Designing a minibinder for a PemK/MazF family toxin

How do you cover a greasy patch that has charged residues around its rim? That is the problem at this site on a type II toxin-antitoxin system PemK/MazF family toxin from Phenylobacterium sp., where a binder must fit aliphatic side chains without stranding charges away from water. All structures and binding outcomes here are computed, not measured.

Target: MALPKPDVGLVIRFNYLWRRERDQGRDNARHPRPCAIILSHRRAADGLTIVMVAPITHSAPTADEQALEIPLRVKDHLGLDDARSWVVTDEVNEFAWPGFDL

Starting binder: MKRRSFKKSIEEYMEMAEWLRENGYLEIAARIYFLMDLLYILVKLYSDDEDEFEIDLDEESDDDELAEIARIFKKLDALLEKAEKIKESQ

Predicted structure:
Amino acid sequence: MALPKPDVGLVIRFNYLWRRERDQGRDNARHPRPCAIILSHRRAADGLTIVMVAPITHSAPTADEQALEIPLRVKDHLGLDDARSWVVTDEVNEFAWPGFDL
Amino acid sequence: MKRRSFKKSIEEYMEMAEWLRENGYLEIAARIYFLMDLLYILVKLYSDDEDEFEIDLDEESDDDELAEIARIFKKLDALLEKAEKIKESQ
Repeated sequence: MALPKPDVGLVIRFNYLWRRERDQGRDNARHPRPCAIILSHRRAADGLTIVMVAPITHSAPTADEQALEIPLRVKDHLGLDDARSWVVTDEVNEFAWPGFDL
Repeated sequence: MKRRSFKKSIEEYMEMAEWLRENGYLEIAARIYFLMDLLYILVKLYSDDEDEFEIDLDEESDDDELAEIARIFKKLDALLEKAEKIKESQ
């Protein structure tokens, strides 16, 4: 089994599709937003690489169970801005790579 | 005394996170995966040899960097306990 993804903390601009939009049958988000790649894995059924992403926000959460703050030292290591940021973990998207090339 | 080996702990956390993902518990799995990502980066910034890194979670430290690492381990341990209860209740 591979170690957690080698590109931990890769921030991509992704057309994040909110759960409500997906439930309404949409297949595209309205606007791209920064997302963290949390994990990638190979799906056995079809051999595609699947990535798990979660959106990043500068808006402090009202309950910390829904979001995790990115430590400033981690942000500095990854070359991100100095503003406080959170990864929102109560909604995640999975999608097939390379439908989203780097 | 609660000592944690980074290498052994990551193996344990990853095994549970994979079970959670495969069984449809994506949100808690994502929390575990992301905290492991943060832990890896923080330990690597702190130690020259992350595979040999150990920490005592019961000892107080006035080293802010070590304290932050300890907090991440504690969050992961709490999520692991929650995940174990989920697995046992299935």

The 90-residue binder lays its second helix across the patch, flanked by its first and third. Each mutant is built on the baseline, the best design so far, and its substitutions carry forward only if it scores above that baseline.

We begin with Tyr33Phe/Leu35Phe/Asp64Asn. Binder Tyr33 rests on the target's Ile38, Leu39 and Met52, and binder Leu35 on target Leu68, while Asp64 has no lasting partner. The combination is predicted to impair binding severely. No reliable complex emerges, so crowding at position 35 or the missing hydroxyl at 33 can only be guesses.

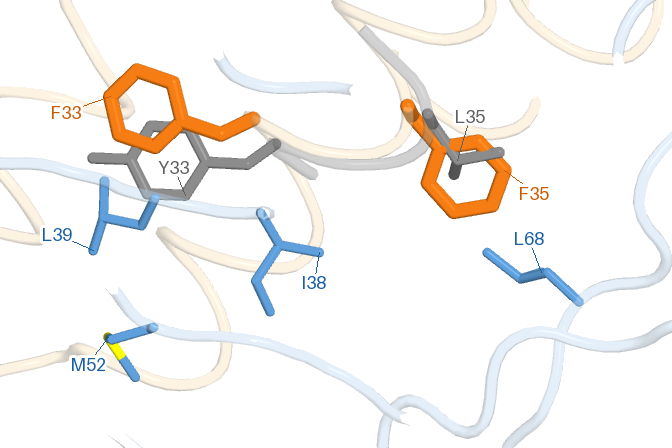
Tyr33Phe and Leu35Phe near target Ile38, Leu39, Met52 and Leu68, with old side chains gray, new ones orange and target residues blue. Throughout, dashed lines are the polar contacts of just the one model drawn; the discussion ignores those that don't recur across predictions.

In Met14Arg/Asp37Met, the outgoing methionine grazes target Leu3, and the aspartate grazes target Ile37 and Ile38. This mutant is expected to be a stronger binder and becomes the baseline. Met37 settles against target Val8 and Gly9, whereas Arg14 finds no regular partner. Removing a carboxylate from nonpolar surroundings probably helps, though neither substitution is tested alone.

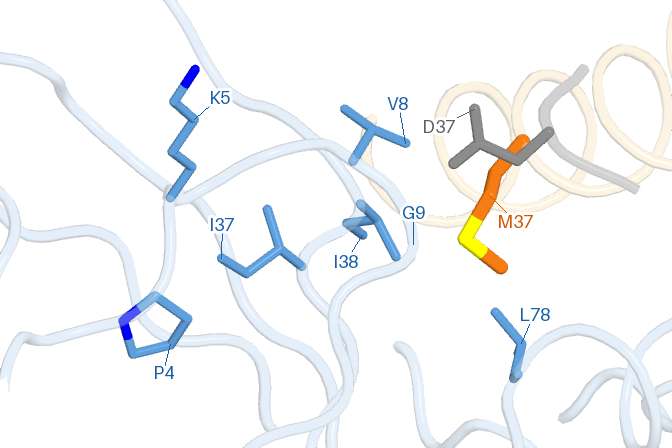
Asp37Met with target Val8, Gly9, Ile37 and Ile38.

Phe34Tyr/Glu68Tyr alters a ring nestled among target Ile38, Leu68, Ile70 and Val87, plus a third-helix glutamate lying on target Pro71. It scores below the baseline. Tyr68 keeps the proline contact. Tyr34 hydrogen-bonds to the backbone of target Leu68 but leaves Ile38 and Ile70, and binder Arg31 loses its hydrogen bond to the target's Glu65 backbone. Accommodating the hydroxyl seems to cost more packing than it repays.

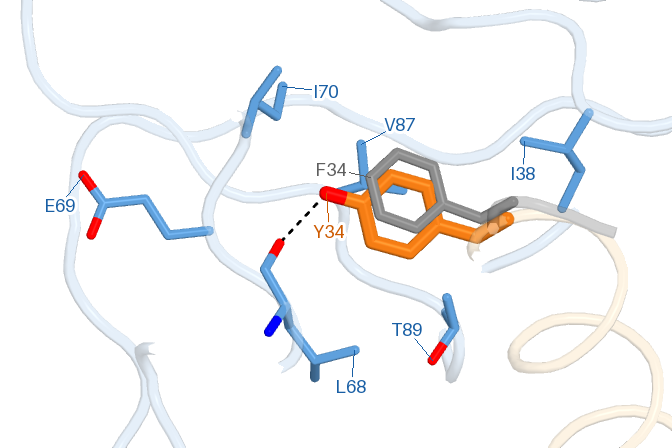
Phe34Tyr with target Ile38, Leu68, Ile70, Val87 and Thr89.

Next is Glu27Phe/Tyr33Asn/Asp64Ile. Binder Glu27 lies against target Thr89 and the like-charged Asp90, Tyr33 covers its nonpolar patch, and Asp64 is unengaged. A large drop in affinity is predicted. Phe27 shifts to target Glu91 and Val92, Ile64 stays unengaged, and Asn33 trades the ring's packing for a hydrogen bond to the target's Ile38 backbone. Binder Arg21 also loses target Met52 and Glu94. Uncovering the patch is a plausible cause.

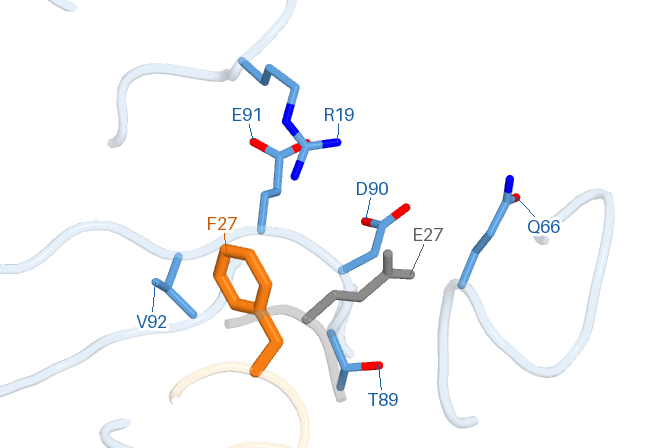
Glu27Phe with target Thr89, Asp90, Glu91 and Val92.

Asp64Glu/Phe73Tyr changes two third-helix residues that have no consistent contact with the toxin. Predicted binding is essentially unchanged. The replacements make none either, as one might expect of such conservative swaps.

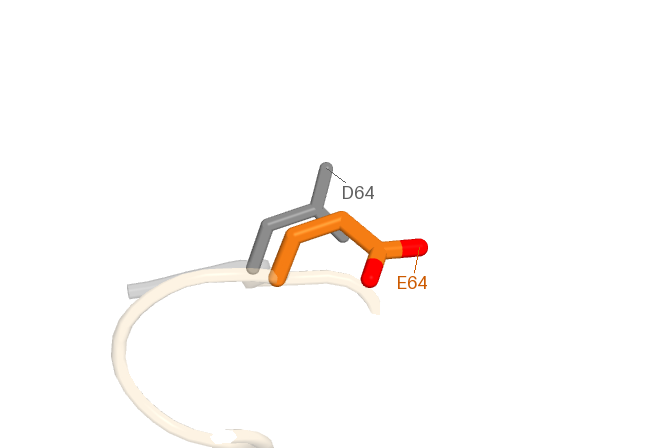
Asp64Glu, with no target residue near enough to draw.

Glu27Gln/Glu65His removes the binder's acid beside target Asp90 and another that forms a salt bridge with target Arg73. The mutant scores level with the baseline. Gln27 still touches Asp90, while His65 and now binder Leu42 lean on Arg73. Either these charges matter little, or the relieved repulsion offsets the lost attraction.

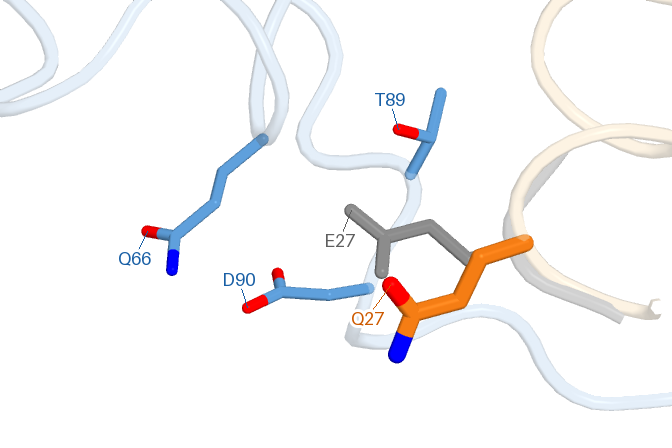
Glu27Gln with target Gln66, Thr89 and Asp90.

Glu27Thr/Leu42Trp revisits that first acid and changes a leucine resting on target Val74. The pair is expected to reduce affinity. Thr27 retains Asp90, and Trp42 spreads over target Pro71, Arg73 and Val74, while binder Glu68 loses Pro71. The indole may be displacing a neighbour, although the threonine could share the blame.

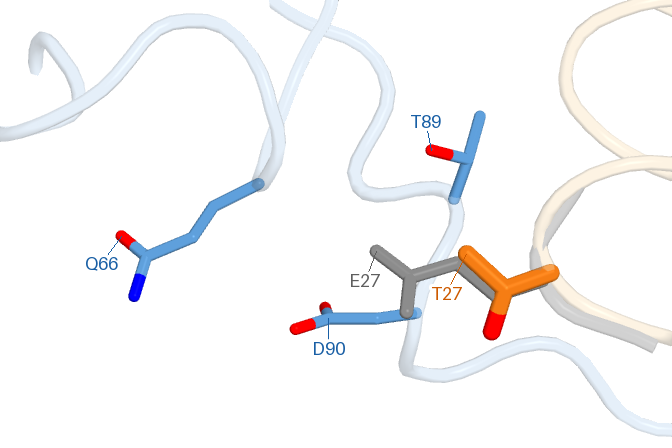
Glu27Thr with target Gln66, Thr89 and Asp90.

In Arg21Leu/Leu35Ile, the first-helix arginine lies along target Leu39 and Met52 and pairs with Glu94, while the leucine meets target Leu68. The result scores far below the baseline. No dependable binding mode is found. Leucine cannot make the salt bridge and beta-branched isoleucine suits a helix less well, so either could be responsible.

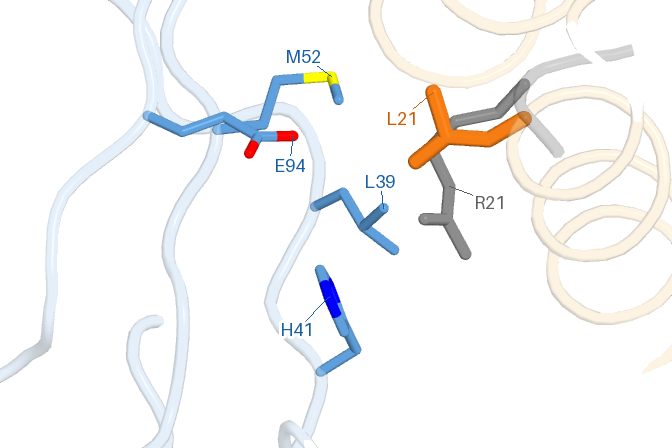
Arg21Leu with target Leu39, His41, Met52 and Glu94.

Met1Asn/Leu26Lys/Glu65His changes the binder's free N-terminal residue, a leucine against target Met52 and Val92, and the glutamate paired with target Arg73. It is predicted to improve binding, and all three substitutions enter the baseline. Lys26 keeps Val92 and adds a salt bridge to target Glu94, showing how lysine can pack with its stem and pair with its tip. That is the likeliest source of the gain, since Asn1 stays off the target and His65, again against Arg73, appeared earlier in a neutral mutant.

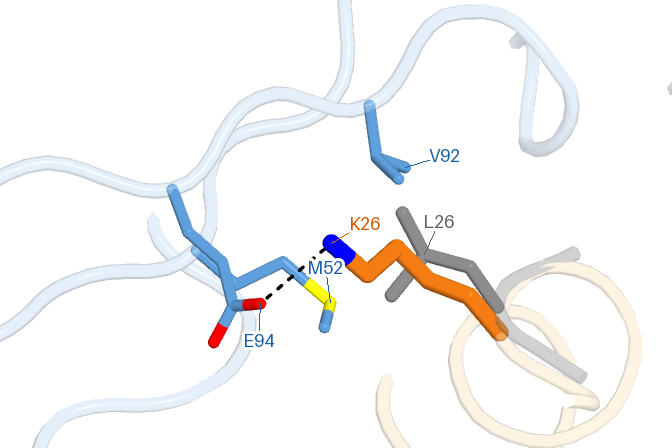
Leu26Lys with target Met52, Val92 and Glu94.

Tyr33Asp/Met37Trp/Leu42Glu runs along the central helix, where the tyrosine covers target Ile38, Leu39 and Met52, the methionine Val8 and Gly9, and the leucine Arg73 and Val74. A much weaker binder is expected. Trp37 extends to target Val74 and Leu78 and Glu42 pairs with Arg73, but Asp33 only skims the patch and binder Arg21 loses its salt bridge. The new contacts apparently cannot make up for putting a charge where the ring was.

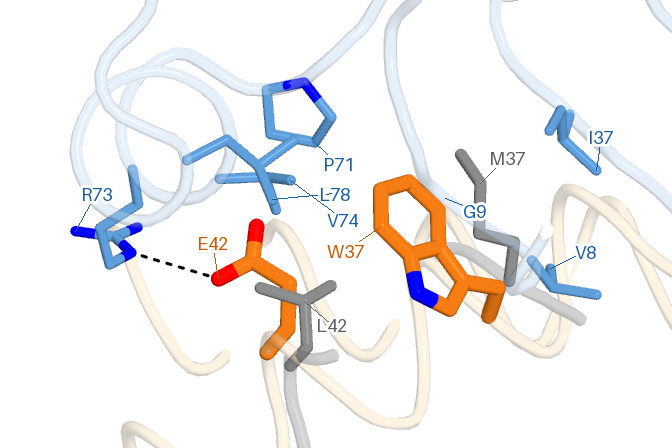
Met37Trp and Leu42Glu with target Val8, Gly9, Arg73, Val74 and Leu78.

Glu27Gln/Met37Asn/Glu50Pro replaces residues lying on target Thr89 and Asp90, on target Val8 and Gly9, and in a loop clear of the toxin, respectively. Expected affinity hardly moves. Gln27 and Asn37 hydrogen-bond to the backbones of target Asp90 and Ile38, and Pro50 stays clear. Position 37 therefore seems to accept a neutral polar group that has a partner.

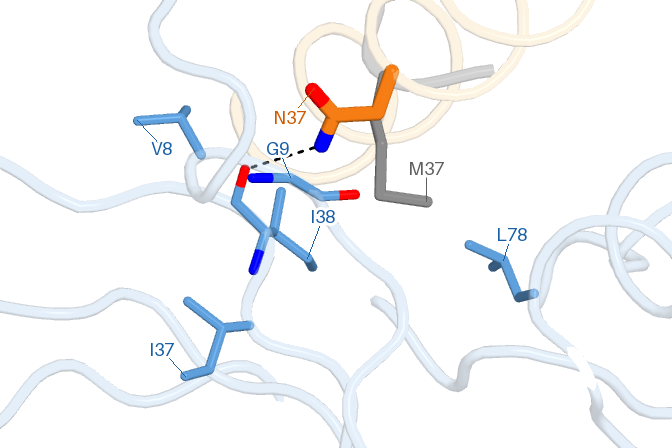
Met37Asn with target Val8, Gly9, Ile37 and Ile38.

Arg21Asn/Arg31Glu/Leu38Pro involves the arginine paired with target Glu94, another that hydrogen-bonds to the target's Glu65 backbone, and a leucine on target Pro71 and Val74. The predicted loss of binding is large, with no trustworthy pose. Proline may disrupt the central helix, and the reversed charge would face an acid, but the effects cannot be separated.

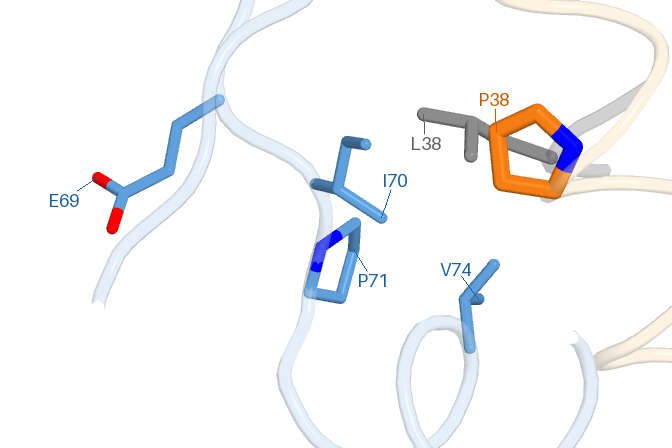
Leu38Pro laid onto the baseline's pose, with target Glu69, Ile70, Pro71 and Val74.

Arg71Glu/Glu88Ala alters two charged third-helix residues, neither steadily touching the toxin. It scores about the same as the baseline. Both replacements stay off the interface, which probably explains the indifference.

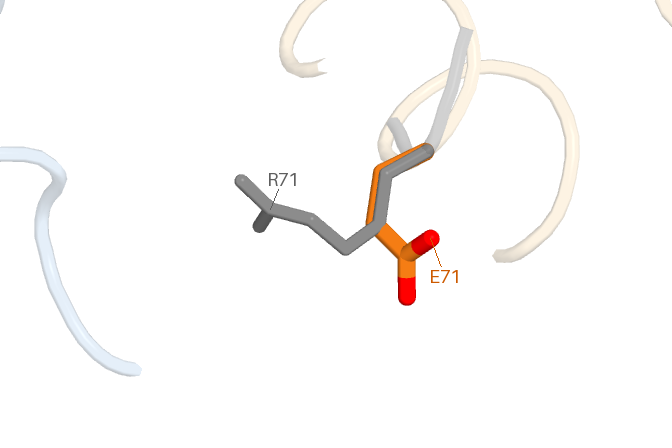
Arg71Glu, with no target residue in drawing range.

Phe34Asn/Glu68Leu takes the ring from among target Ile38, Leu68, Ile70 and Val87, and removes an acid that touches target Pro71 and pairs with Arg73. This is predicted to impair binding. The binder's Leu68 keeps only Pro71, and Asn34 loses target Leu68 and Ile70. Binder Arg21 and Lys26 both let go of target Glu94, suggesting that an underfilled centre may unsettle the rim.

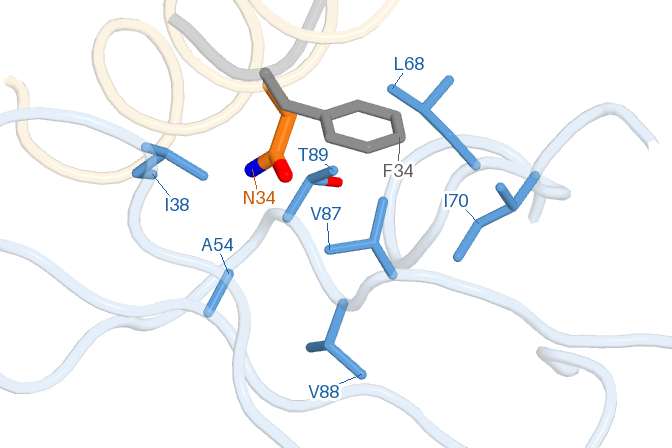
Phe34Asn with target Ile38, Leu68, Ile70, Val87 and Thr89.

With Glu27Met/Tyr33Leu, the departing residues are again the acid on target Thr89 and Asp90 and the ring over Ile38, Leu39 and Met52. The mutant is expected to be a weaker binder. Met27 touches only Asp90, and Leu33 holds Ile38 and Leu39 but misses Met52. Being hydrophobic is perhaps not enough without the ring's reach.

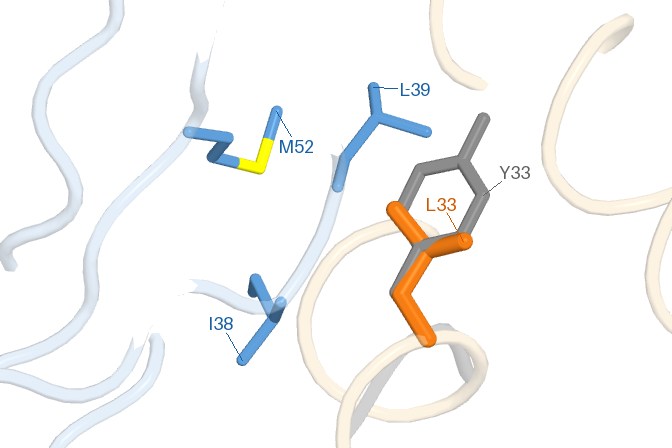
Tyr33Leu with target Ile38, Leu39 and Met52.

Glu18Lys/Leu35Arg/Leu42Phe changes an unengaged first-helix acid and the leucines on target Leu68 and on target Arg73 and Val74. It is expected to reduce affinity sharply. There is no credible complex to inspect, though a charge against Leu68 and extra bulk at position 42 are reasonable suspects.

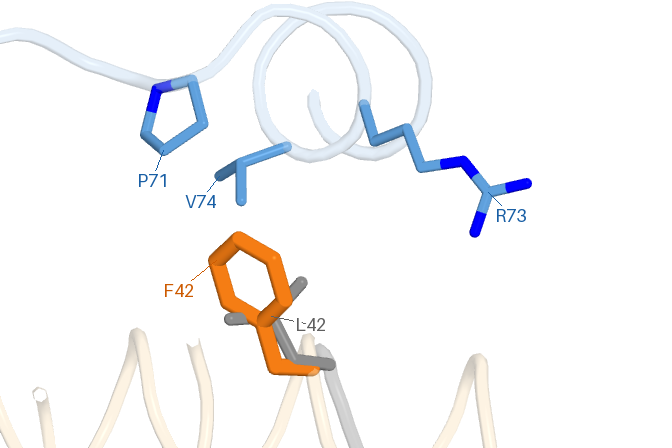
Leu42Phe with target Pro71, Arg73 and Val74.

The best design overall carries Met1Asn/Met14Arg/Leu26Lys/Asp37Met/Glu65His. It scores above the starting binder, and its interface is predicted with confidence.

Final binder: NKRRSFKKSIEEYREMAEWLRENGYKEIAARIYFLMMLLYILVKLYSDDEDEFEIDLDEESDDDHLAEIARIFKKLDALLEKAEKIKESQ

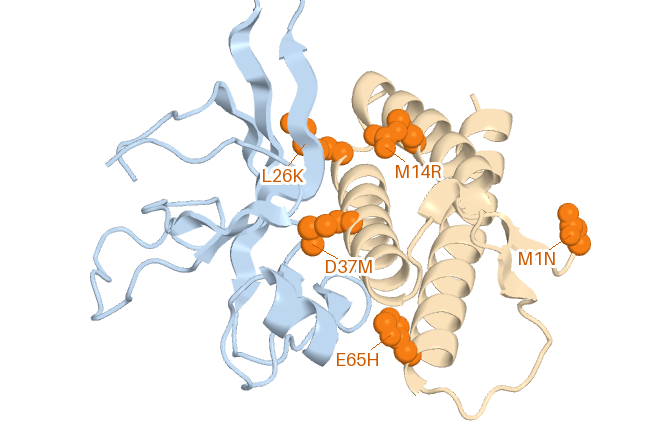
The final complex, with the target pale blue, the binder pale orange and side chains that differ from the start as orange spheres.

For this target, the predictions favor an aromatic centre: binder Tyr33 over target Ile38, Leu39 and Met52, and binder Phe34 among target Ile38, Leu68, Ile70 and Val87. Around it they favor aliphatic side chains, with binder Leu35 on target Leu68 and binder Leu38, Ile41 and Leu42 around target Val74. Position 37 appears best left uncharged, as methionine or asparagine.

At the rim, they favor long basic residues at binder positions 21 and 26 facing target Glu94, with Arg31 reaching the target's Glu65 backbone. The binder's Asp64, His65 and Glu68 meet target Arg73 in the final model. Binder positions 27, 64 and 65 tolerate some change.

The predictions argue against shrinking either central ring or adding a hydroxyl at 34, and against bulky aromatics at 42 or proline in the central helix. Every mutant that changes Leu35 loses its reliable pose. Since substitutions always come in groups, these preferences are inferences, firmest where several mutants agree.